A phenylalanine on one of the target's helices is the landmark of this site, with leucines beside it and a loop running past. The target is small ribosomal subunit protein bS16 from Candidatus Roizmanbacteria, possibly a single domain of it, and the binder is an antibody Fv.

Target sequence: MATTLRLFKIGKKGYHTFKIVAVDRRYKADGDYIEALGAYNPNVDPVAFELKKERFEYWTNKGAIISEGLGKLLKNKDIKKKL

Starting Fv: VH: EVQLQESGPSLVKPSQTLSLTCSVTGDSIDVDFWNWIRKFPGNKLEYMGYIIIFGFTAYNPSLESRISITRDTSKNQYYLQLNSVTTEDTATYFCARITSYRRSIYWGQGTTLTVSS VL: QAVVTQESALTTSPGETVTLTCRSSTGAVTTSNYANWVQEKPDHLFTGLIGGTSNRLPGVPARFSGSLIGDKAALTITGAQTEDEAIYFCALRYSKYWVFGGGTKLTVL

Folding the sequences together gives this model.
């Protein structure tokens, strides 16, 4: 079973927020996911960011892939400060 | 371009603790998997374990009682400690970056460590 | 404990196509094993070639390709060159750790 940790976009054009989710690669891309691990709202100042670190560890220990989008977010200096 | 360089002693006595450093340039040691791999005489490779973001680790079950992997993000380094070594721990030790998305292995230069009296 | 098995040695000639294989003791190799191929040249020079079954690493010549063939992972060298003489290891991921094959010595004559 291949699981990916990724950003799941929510909202309308011009105002997007994100869930951080674990999803099985076999699921359709249309919103099915296993677990929500957090949230990211880039539309507010300071940006809102939450991550359940213990659930992140659980999935990485299971061999989950971290998507490129989530990986870039986690490397962002402003996001690192909130972690 | 990410580069990994191992450093540490080349000789350790039995029963002591082996300690190695991996210095990383070209990227931060946070999101990807930061690993230790060793090659024994006779061309056998053994995966040892990793450290990732937040300091989470995982180890090969065969080493779990003796191994510790730690990091210092301010120095962009991560470390291997292997306790209670024997001559069977003589090997070339590699640090390695395994990318979180594509699972591609990028190898360091390797450092040979001998366990001998 | 999983065991990863490779041919011990293969011989080919410049310009020929050669395929190296990587078998898992636990069953068929799938994309969930994220097969990697690494080349070892003299003086312990390790260079990654393929990750995630088929993804060529940056700078790796196009003659190297990775795939699944039957129950095995495979590295194919299309149009082998004399500089491709090396030892090739495969690695398969099992949950949170990796298991390496014993390596294939490729001779190009």
């Amino acid at each position: 079973m291949a699981t990916t940790l990724r950003l799941f976009k929510i909202g309308k054009k011009g105002y997007h927020t994100f869930k951080i989710v674990a999803v099985d690669r076999r699921y359709k891309a249309d919103g099915d996911y296993i677990e929500a691990l957090g949230a990211y709202n880039p539309n507010v100042d300071p940006v809102a960011f939450e991550l359940k670190k213990e659930r992140f560890e659980y999935w990485t220990n299971k061999g989950a892939i971290i998507s490129e989008g989530l990986g870039k977010l986690l490397k962002n200096k402003d996001i690192k400060k909130k972690l | 371009e990410v580069q990994l360089q191992e450093s540490g002693p080349s000789l350790v006595k039995p029963s002591q603790t082996l300690s190695l450093t991996c210095s990383v340039t070209g990227d931060s040691i946070d999101v990807d998997f930061w690993n230790w791999i060793r090659k024994f005489p006779g061309n056998k490779l053994e995966y040892m374990g990793y450290i990732i973001i937040f300091g989470f680790t995982a180890y090969n079950p065969s080493l779990e009682s003796r191994i510790s992997i730690t990091r210092d993000t301010s120095k962009n380094q991560y470390y291997l400690q292997l306790n209670s070594v024997t001559t069977e721990d003589t090997a070339t030790y590699f640090c390695a970056r395994i990318t979180s998305y594509r699972r591609s292995i990028y190898w360091g230069q390797g450092t040979t460590l001998t366990v001998s009296s | 404990q999983a065991v990863v098995t490779q041919e011990s040695a293969l011989t080919t000639s410049p310009g020929e196509t050669v395929t190296l294989t990587c078998r898992s003791s636990t069953g068929a190799v799938t994309t969930s094993n994220y097969a990697n191929w690494v080349q070892e040249k003299p003086d312990h020079l390790f260079t990654g070639l393929i990750g995630g079954t088929s993804n060529r690493l940056p700078g790796v010549p196009a003659r190297f390709s990775g795939s699944l063939i039957g129950d095995k992972a495979a590295l194919t060298i299309t149009g082998a060159q004399t500089e491709d003489e090396a030892i090739y290891f495969c690695a398969l991921r099992y949950s949170k750790y990796w298991v390496f094959g014993g390596g294939t010595k490729l001779t190009v004559l």

All structures and outcomes here are model predictions, so experiments could tell a different story. H: and L: mark the binder's heavy and light chains, and unprefixed residues, like that phenylalanine, F56, are the target's. Numbering is sequential along each chain. Each variant is built on and compared with the incumbent, the best design so far.

## Variant 1: H:I53M+H:Y101I

H:I53, in CDR-H2, rests against F56, while H:Y101, in CDR-H3, lies along I65, I66, S67 and E68. Replacing them together is predicted to be severely damaging. No reliable binding pose emerges. Isoleucine may be too compact to cover the stretch that tyrosine spans, but the flexible methionine could share the blame.

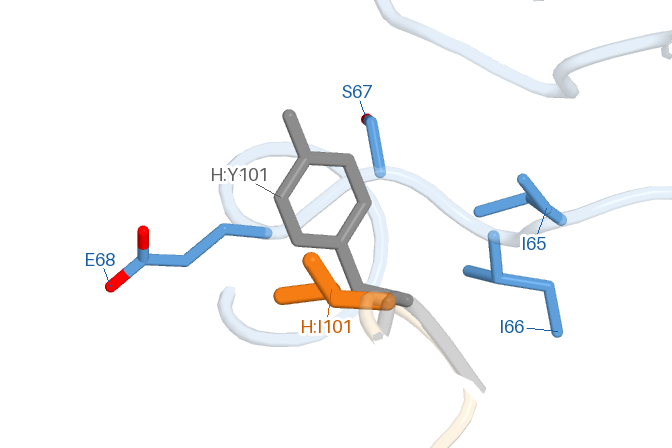
H:Y101I beside I65, I66, S67 and E68, with the old side chain gray, the new one orange and target residues blue. Only one of the repeated predictions is pictured each time, with dashes for its possible hydrogen bonds; a bond that most other predictions lack is treated as absent in the text.

## Variant 2: H:F54G+L:R93S

The H:F54 ring packs against L51, K53, F56 and L83. L:R93, in CDR-L3, leans on G63 and hydrogen-bonds to its backbone. The pair is predicted to be very damaging, and the Fv finds no convincing placement. Glycine offers no side chain to bury and serine lacks arginine's reach, so either loss could matter.

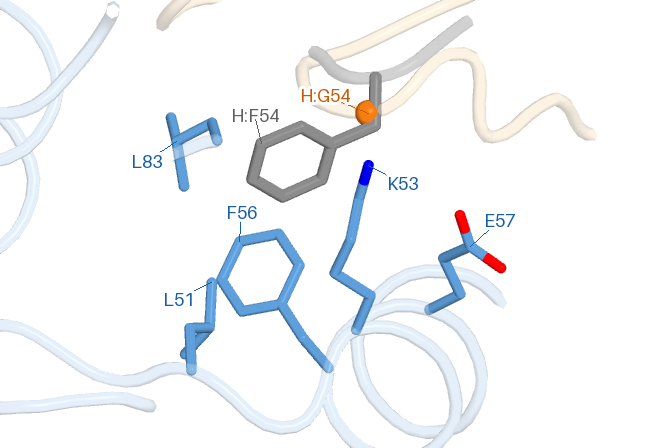
H:F54G with L51, K53, F56, E57 and L83.

## Variant 3: H:S100E+L:R93K

H:S100 sits against I66, and their backbones share a hydrogen bond. L:R93 again starts out bonded to G63. This combination is predicted to be highly damaging, leaving the complex uncertain. Glutamate may crowd a close backbone approach, and lysine keeps arginine's charge without its hydrogen-bonding geometry.

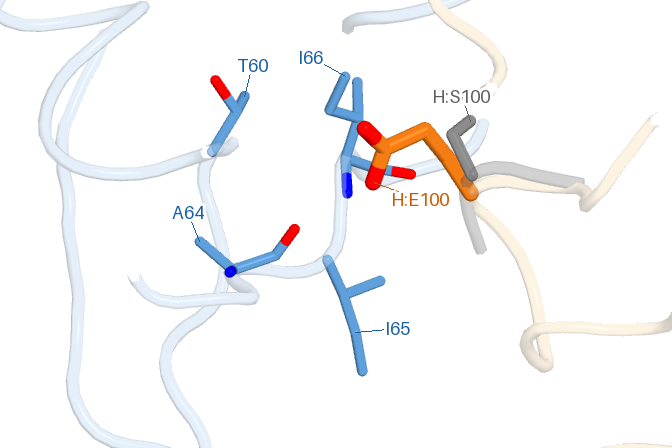
H:S100E overlaid on the incumbent's pose, near T60, A64, I65 and I66.

## Variant 4: H:Y50P+H:I53L

In CDR-H2, H:Y50 hydrogen-bonds to N61 and H:I53 contacts F56. These mutations are predicted to be tolerated, with essentially no net change, so the incumbent stays. Proline makes no lasting target contact, leucine reaches L74 as well as F56, and H:V31 loses I66 and G71. Gains and losses may simply cancel.

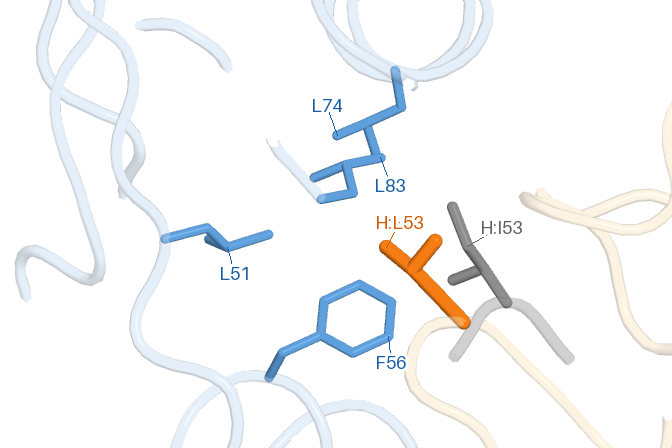
H:I53L among L51, F56, L74 and L83.

## Variant 5: H:I53L+L:S95A

The same leucine replaces the isoleucine on F56, now paired with a mutation of L:S95, which only grazes N61, K62 and G63. The result is predicted to be advantageous and becomes the incumbent.

H:L53 packs on F56, L74 and L83, and H:I52 picks up F56, while L:A95 stays as peripheral as the serine. Leucine branches farther from the backbone than isoleucine, which may suit this hydrophobic patch. Neither mutation is tested alone, however, so the credit stays with the pair.

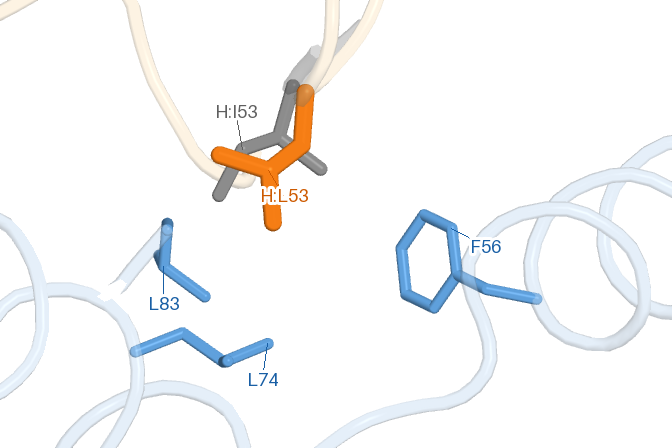
H:I53L with F56, L74 and L83.

## Variant 6: H:F33W+H:Y101K

H:F33, in CDR-H1, brushes T60, and H:Y101 covers the stretch from I65 to E68. Tryptophan and lysine here are predicted to be strongly damaging, with no dependable pose. Lysine might pair with E68, but it gives up the flat ring, as isoleucine did earlier. The larger tryptophan could also crowd its neighbours.

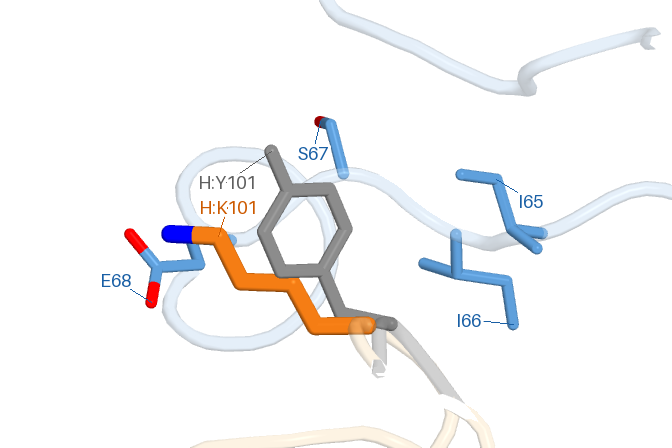
H:Y101K superimposed on the incumbent's pose, beside I65, I66, S67 and E68.

## Variant 7: H:F56W+H:R97L

The binder's own H:F56, in CDR-H2, packs on K53 and E57. H:R97, in CDR-H3, puts a positive charge near the equally positive K75. Mutating both is predicted to be severely damaging, and the docking becomes unreliable. Any relief of repulsion seems outweighed, perhaps because tryptophan fits poorly or because the arginine supports its loop.

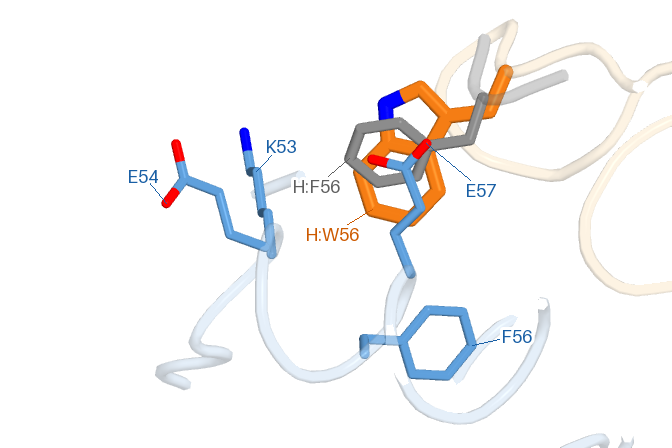
H:F56W near target K53, E54, F56 and E57.

## Variant 8: H:Y50Q+H:T99P

H:Y50 supplies the hydrogen bond to N61, whereas H:T99, in CDR-H3, has no steady contact with the target. This variant is predicted to be advantageous, and both mutations carry forward.

Neither new residue holds on to the target. H:Y101 gains a backbone hydrogen bond with I66, although it and L:Y34 leave I65, and L:R93 loses its bond to G63. Proline may brace CDR-H3 for backbone pairing, but glutamine's contribution cannot be separated out.

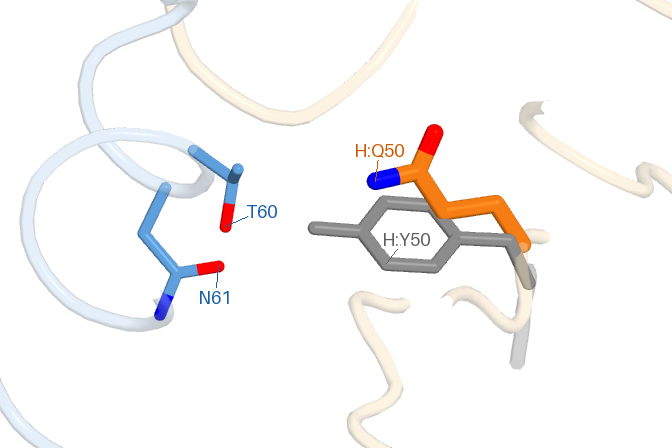
H:Y50Q with T60 and N61.

## Variant 9: H:D32W

H:D32, in CDR-H1, makes only glancing contact with K75. Tryptophan in its place is predicted to be very damaging.

The ring does pack on I66 and G71, H:S100 and H:Y101 gain I65, and H:R103 gains E68. However, H:S100 and H:Y101 lose their backbone hydrogen bonds to I66, and H:Y101 slips off S67. The bulk probably displaces CDR-H3, and the extra packing appears a poor substitute for paired backbones.

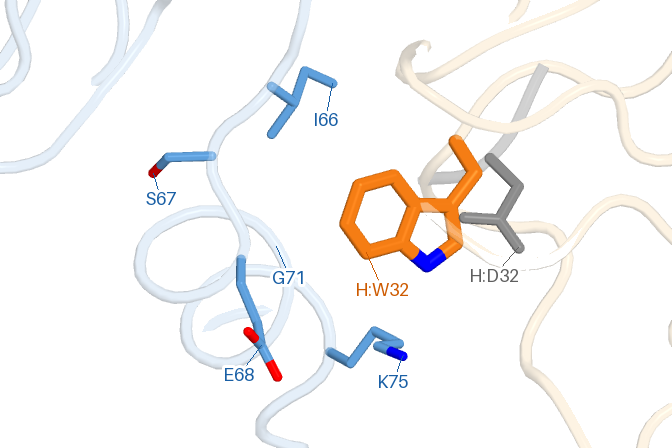
H:D32W among I66, S67, E68, G71 and K75.

## Variant 10: H:L53S

H:L53 nestles against F56, L74 and L83. On its own, the switch to serine is predicted to be highly damaging, and no credible pose remains. A small polar side chain presumably leaves this greasy patch unfilled.

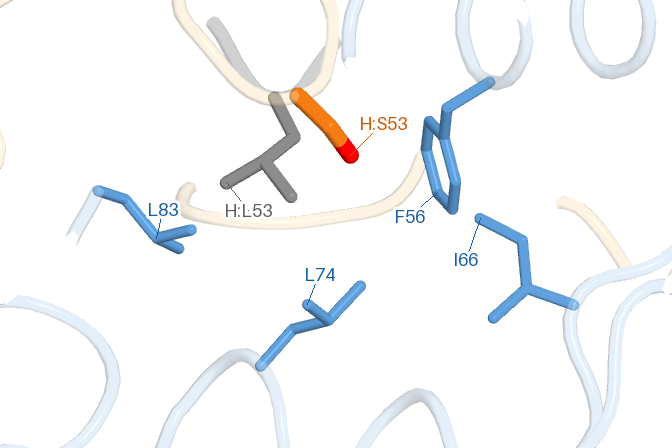
H:L53S with F56, I66, L74 and L83.

## Variant 11: H:D32P+H:F54V

H:D32 skims K75, and H:F54 lies against L51, K53, F56 and L83. Together these mutations are predicted to be strongly damaging, with the Fv's placement unresolved. Valine is hydrophobic but probably too short to replace the ring, while proline may distort CDR-H1.

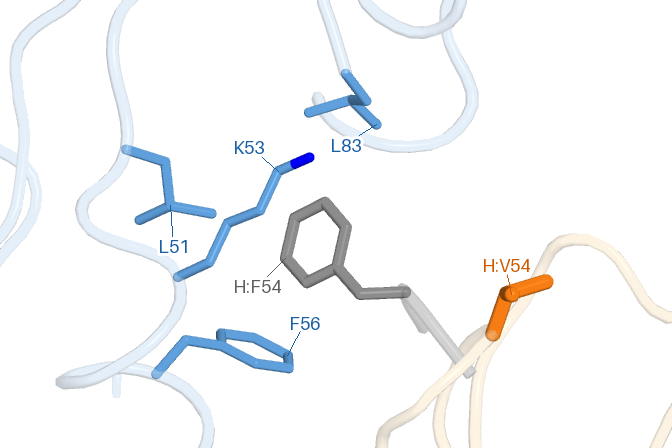
H:F54V laid onto the incumbent's pose, with L51, K53, F56 and L83.

## Variant 12: H:I52F+H:L53I

H:I52 packs on F56 and T60, next to H:L53 on F56, L74 and L83. Enlarging one and reverting the other is predicted to be damaging, though less drastically.

H:F52 keeps only T60, and H:I53 misses L83. H:F56 also loses target F56, and H:Y101 loses S67. New hydrogen bonds from L:Y34 to the G63 backbone and L:R93 to the T60 backbone apparently cannot offset the looser hydrophobic fit.

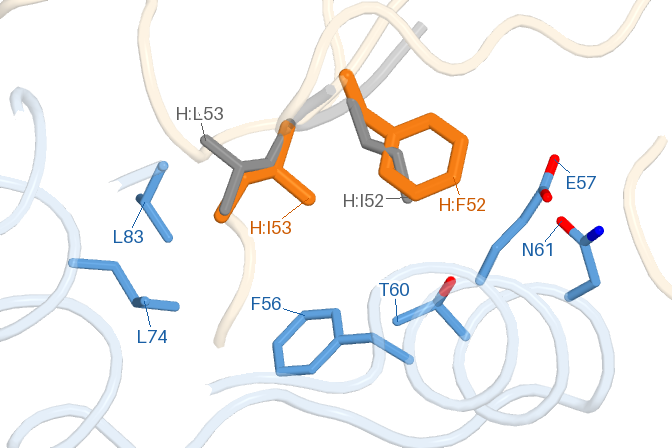
H:I52F+H:L53I with F56, E57, T60, N61, L74 and L83.

## Variant 13: H:F56R

In the incumbent, H:F56 contacts K53, F56 and E57. Arginine here is predicted to be severely damaging, yielding no trustworthy complex. Although E57 offers an opposite charge, K53 is positive, and the site likely prefers a ring lying across these side chains. The earlier tryptophan variant hints that size matters too, though it carried a second mutation.

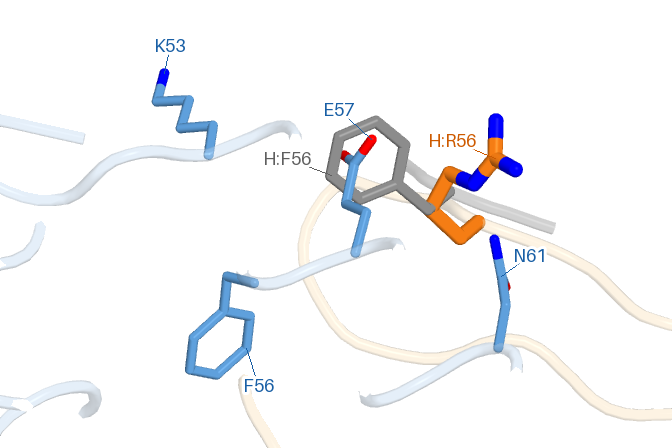
H:F56R near target K53, F56, E57 and N61.

## Variant 14: H:I52L

H:I52 sits on F56 and T60. Swapping it for its isomer is predicted to be very damaging, and the pose is no longer well defined. The contacts do not explain so large an effect. Isoleucine's branch near the backbone may help shape CDR-H2, a feature that both leucine and phenylalanine lack.

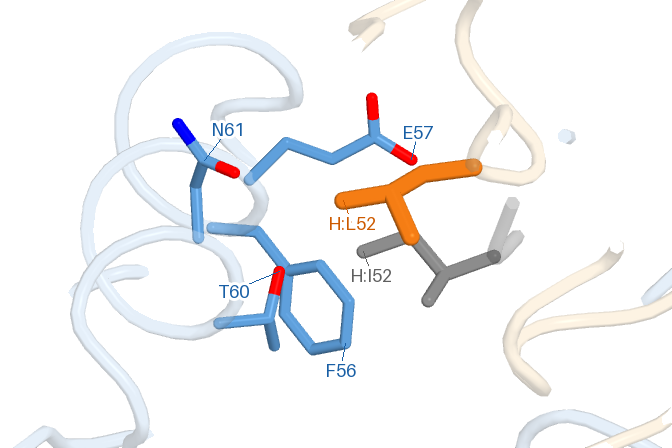
H:I52L with F56, E57, T60 and N61.

## Variant 15: H:F54L+H:T57V

H:F54 occupies the surface formed by L51, K53, F56 and L83, while H:T57, also in CDR-H2, just brushes E57. These conservative-looking mutations are predicted to be highly damaging, with no settled binding mode. Every variant that removes the H:F54 ring fares this way, suggesting a need for it, although each also carries another mutation.

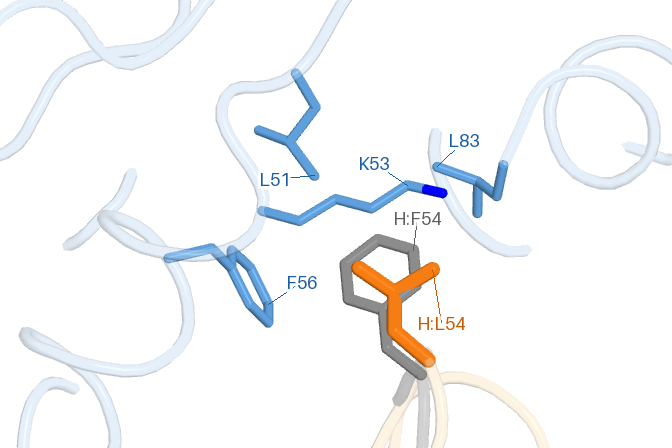
H:F54L among L51, K53, F56 and L83.

## Variant 16: H:F33M

H:F33 now lightly touches A64 and I66. Methionine is predicted to be plainly damaging. It makes no persistent target contact, and H:Y101 loses S67. The phenyl ring may act mainly as a support for the neighbouring CDR-H3.

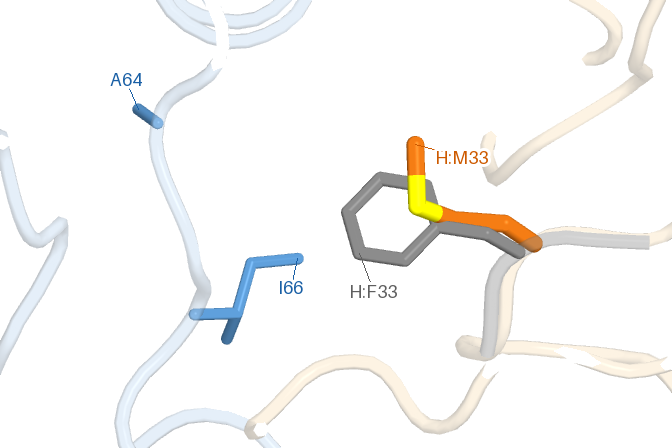
H:F33M with A64 and I66.

## Variant 17: H:R103V

H:R103, in CDR-H3, packs on I65 and hydrogen-bonds to the backbone of G63 and A64. Shortening it to valine is predicted to be advantageous, giving a new incumbent.

Valine only skims I65 and forms no such bonds, while L:R93 gains packing on G63. The contacts alone do not explain the gain. Possibly the long, charged side chain costs more to immobilize and strip of water than its bonds repay.

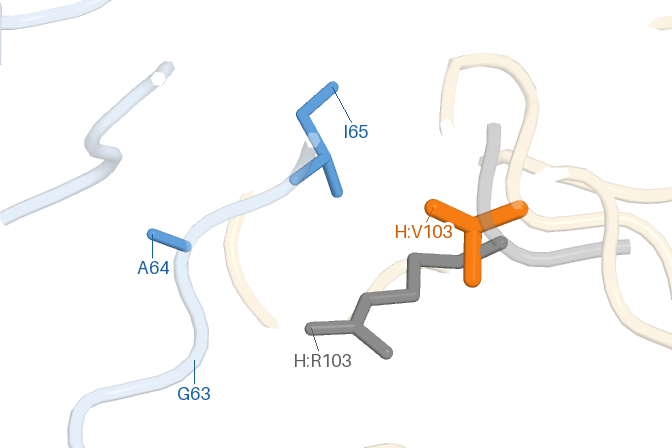
H:R103V beside G63, A64 and I65.

## The final design

The best design overall carries H:Y50Q+H:I53L+H:T99P+H:R103V+L:S95A. It is predicted to be far better than the start, with a confidently modelled interface.

Final Fv: VH: EVQLQESGPSLVKPSQTLSLTCSVTGDSIDVDFWNWIRKFPGNKLEYMGQIILFGFTAYNPSLESRISITRDTSKNQYYLQLNSVTTEDTATYFCARIPSYRVSIYWGQGTTLTVSS VL: QAVVTQESALTTSPGETVTLTCRSSTGAVTTSNYANWVQEKPDHLFTGLIGGTSNRLPGVPARFSGSLIGDKAALTITGAQTEDEAIYFCALRYAKYWVFGGGTKLTVL

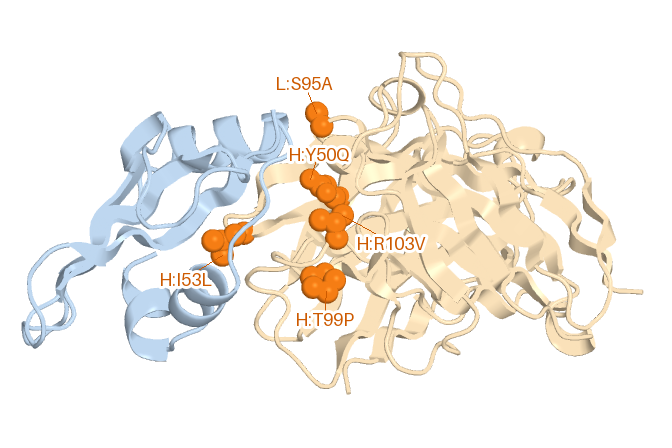
The final complex, with the target pale blue, the binder pale orange and side chains that differ from the start as orange spheres.

The predictions favor a closely fitted hydrophobic CDR-H2 around target F56. That means isoleucine at H:52 against T60, leucine at H:53 on F56 and L74, and phenylalanines at H:54 and H:56. The evidence is most direct at H:52, H:53 and H:56, where mutations are tested singly.

They also favor CDR-H3 pairing its backbone with I66, through a small H:S100 and an aromatic H:Y101 that lies over S67 and E68. Proline at H:99 and glutamine at H:50 are favored as a pair, and valine beats arginine at H:103.

Around the rim, H:D27 and H:D30 form salt bridges with K75 and K80, and H:V31 packs on L74 and K75. L:T31 and L:Y34 hydrogen-bond to R25, while L:K96, L:A95 and L:R93 rest on N61, K62 and G63, respectively. Most of these positions are never tested alone.

The predictions argue against polar or charged residues in the hydrophobic cluster, tryptophan at H:32 and giving up the ring at H:33. Side-chain hydrogen bonds to N61, G63 and A64 appear expendable, whereas the fit around F56 and the backbone pairing with I66 look worth protecting.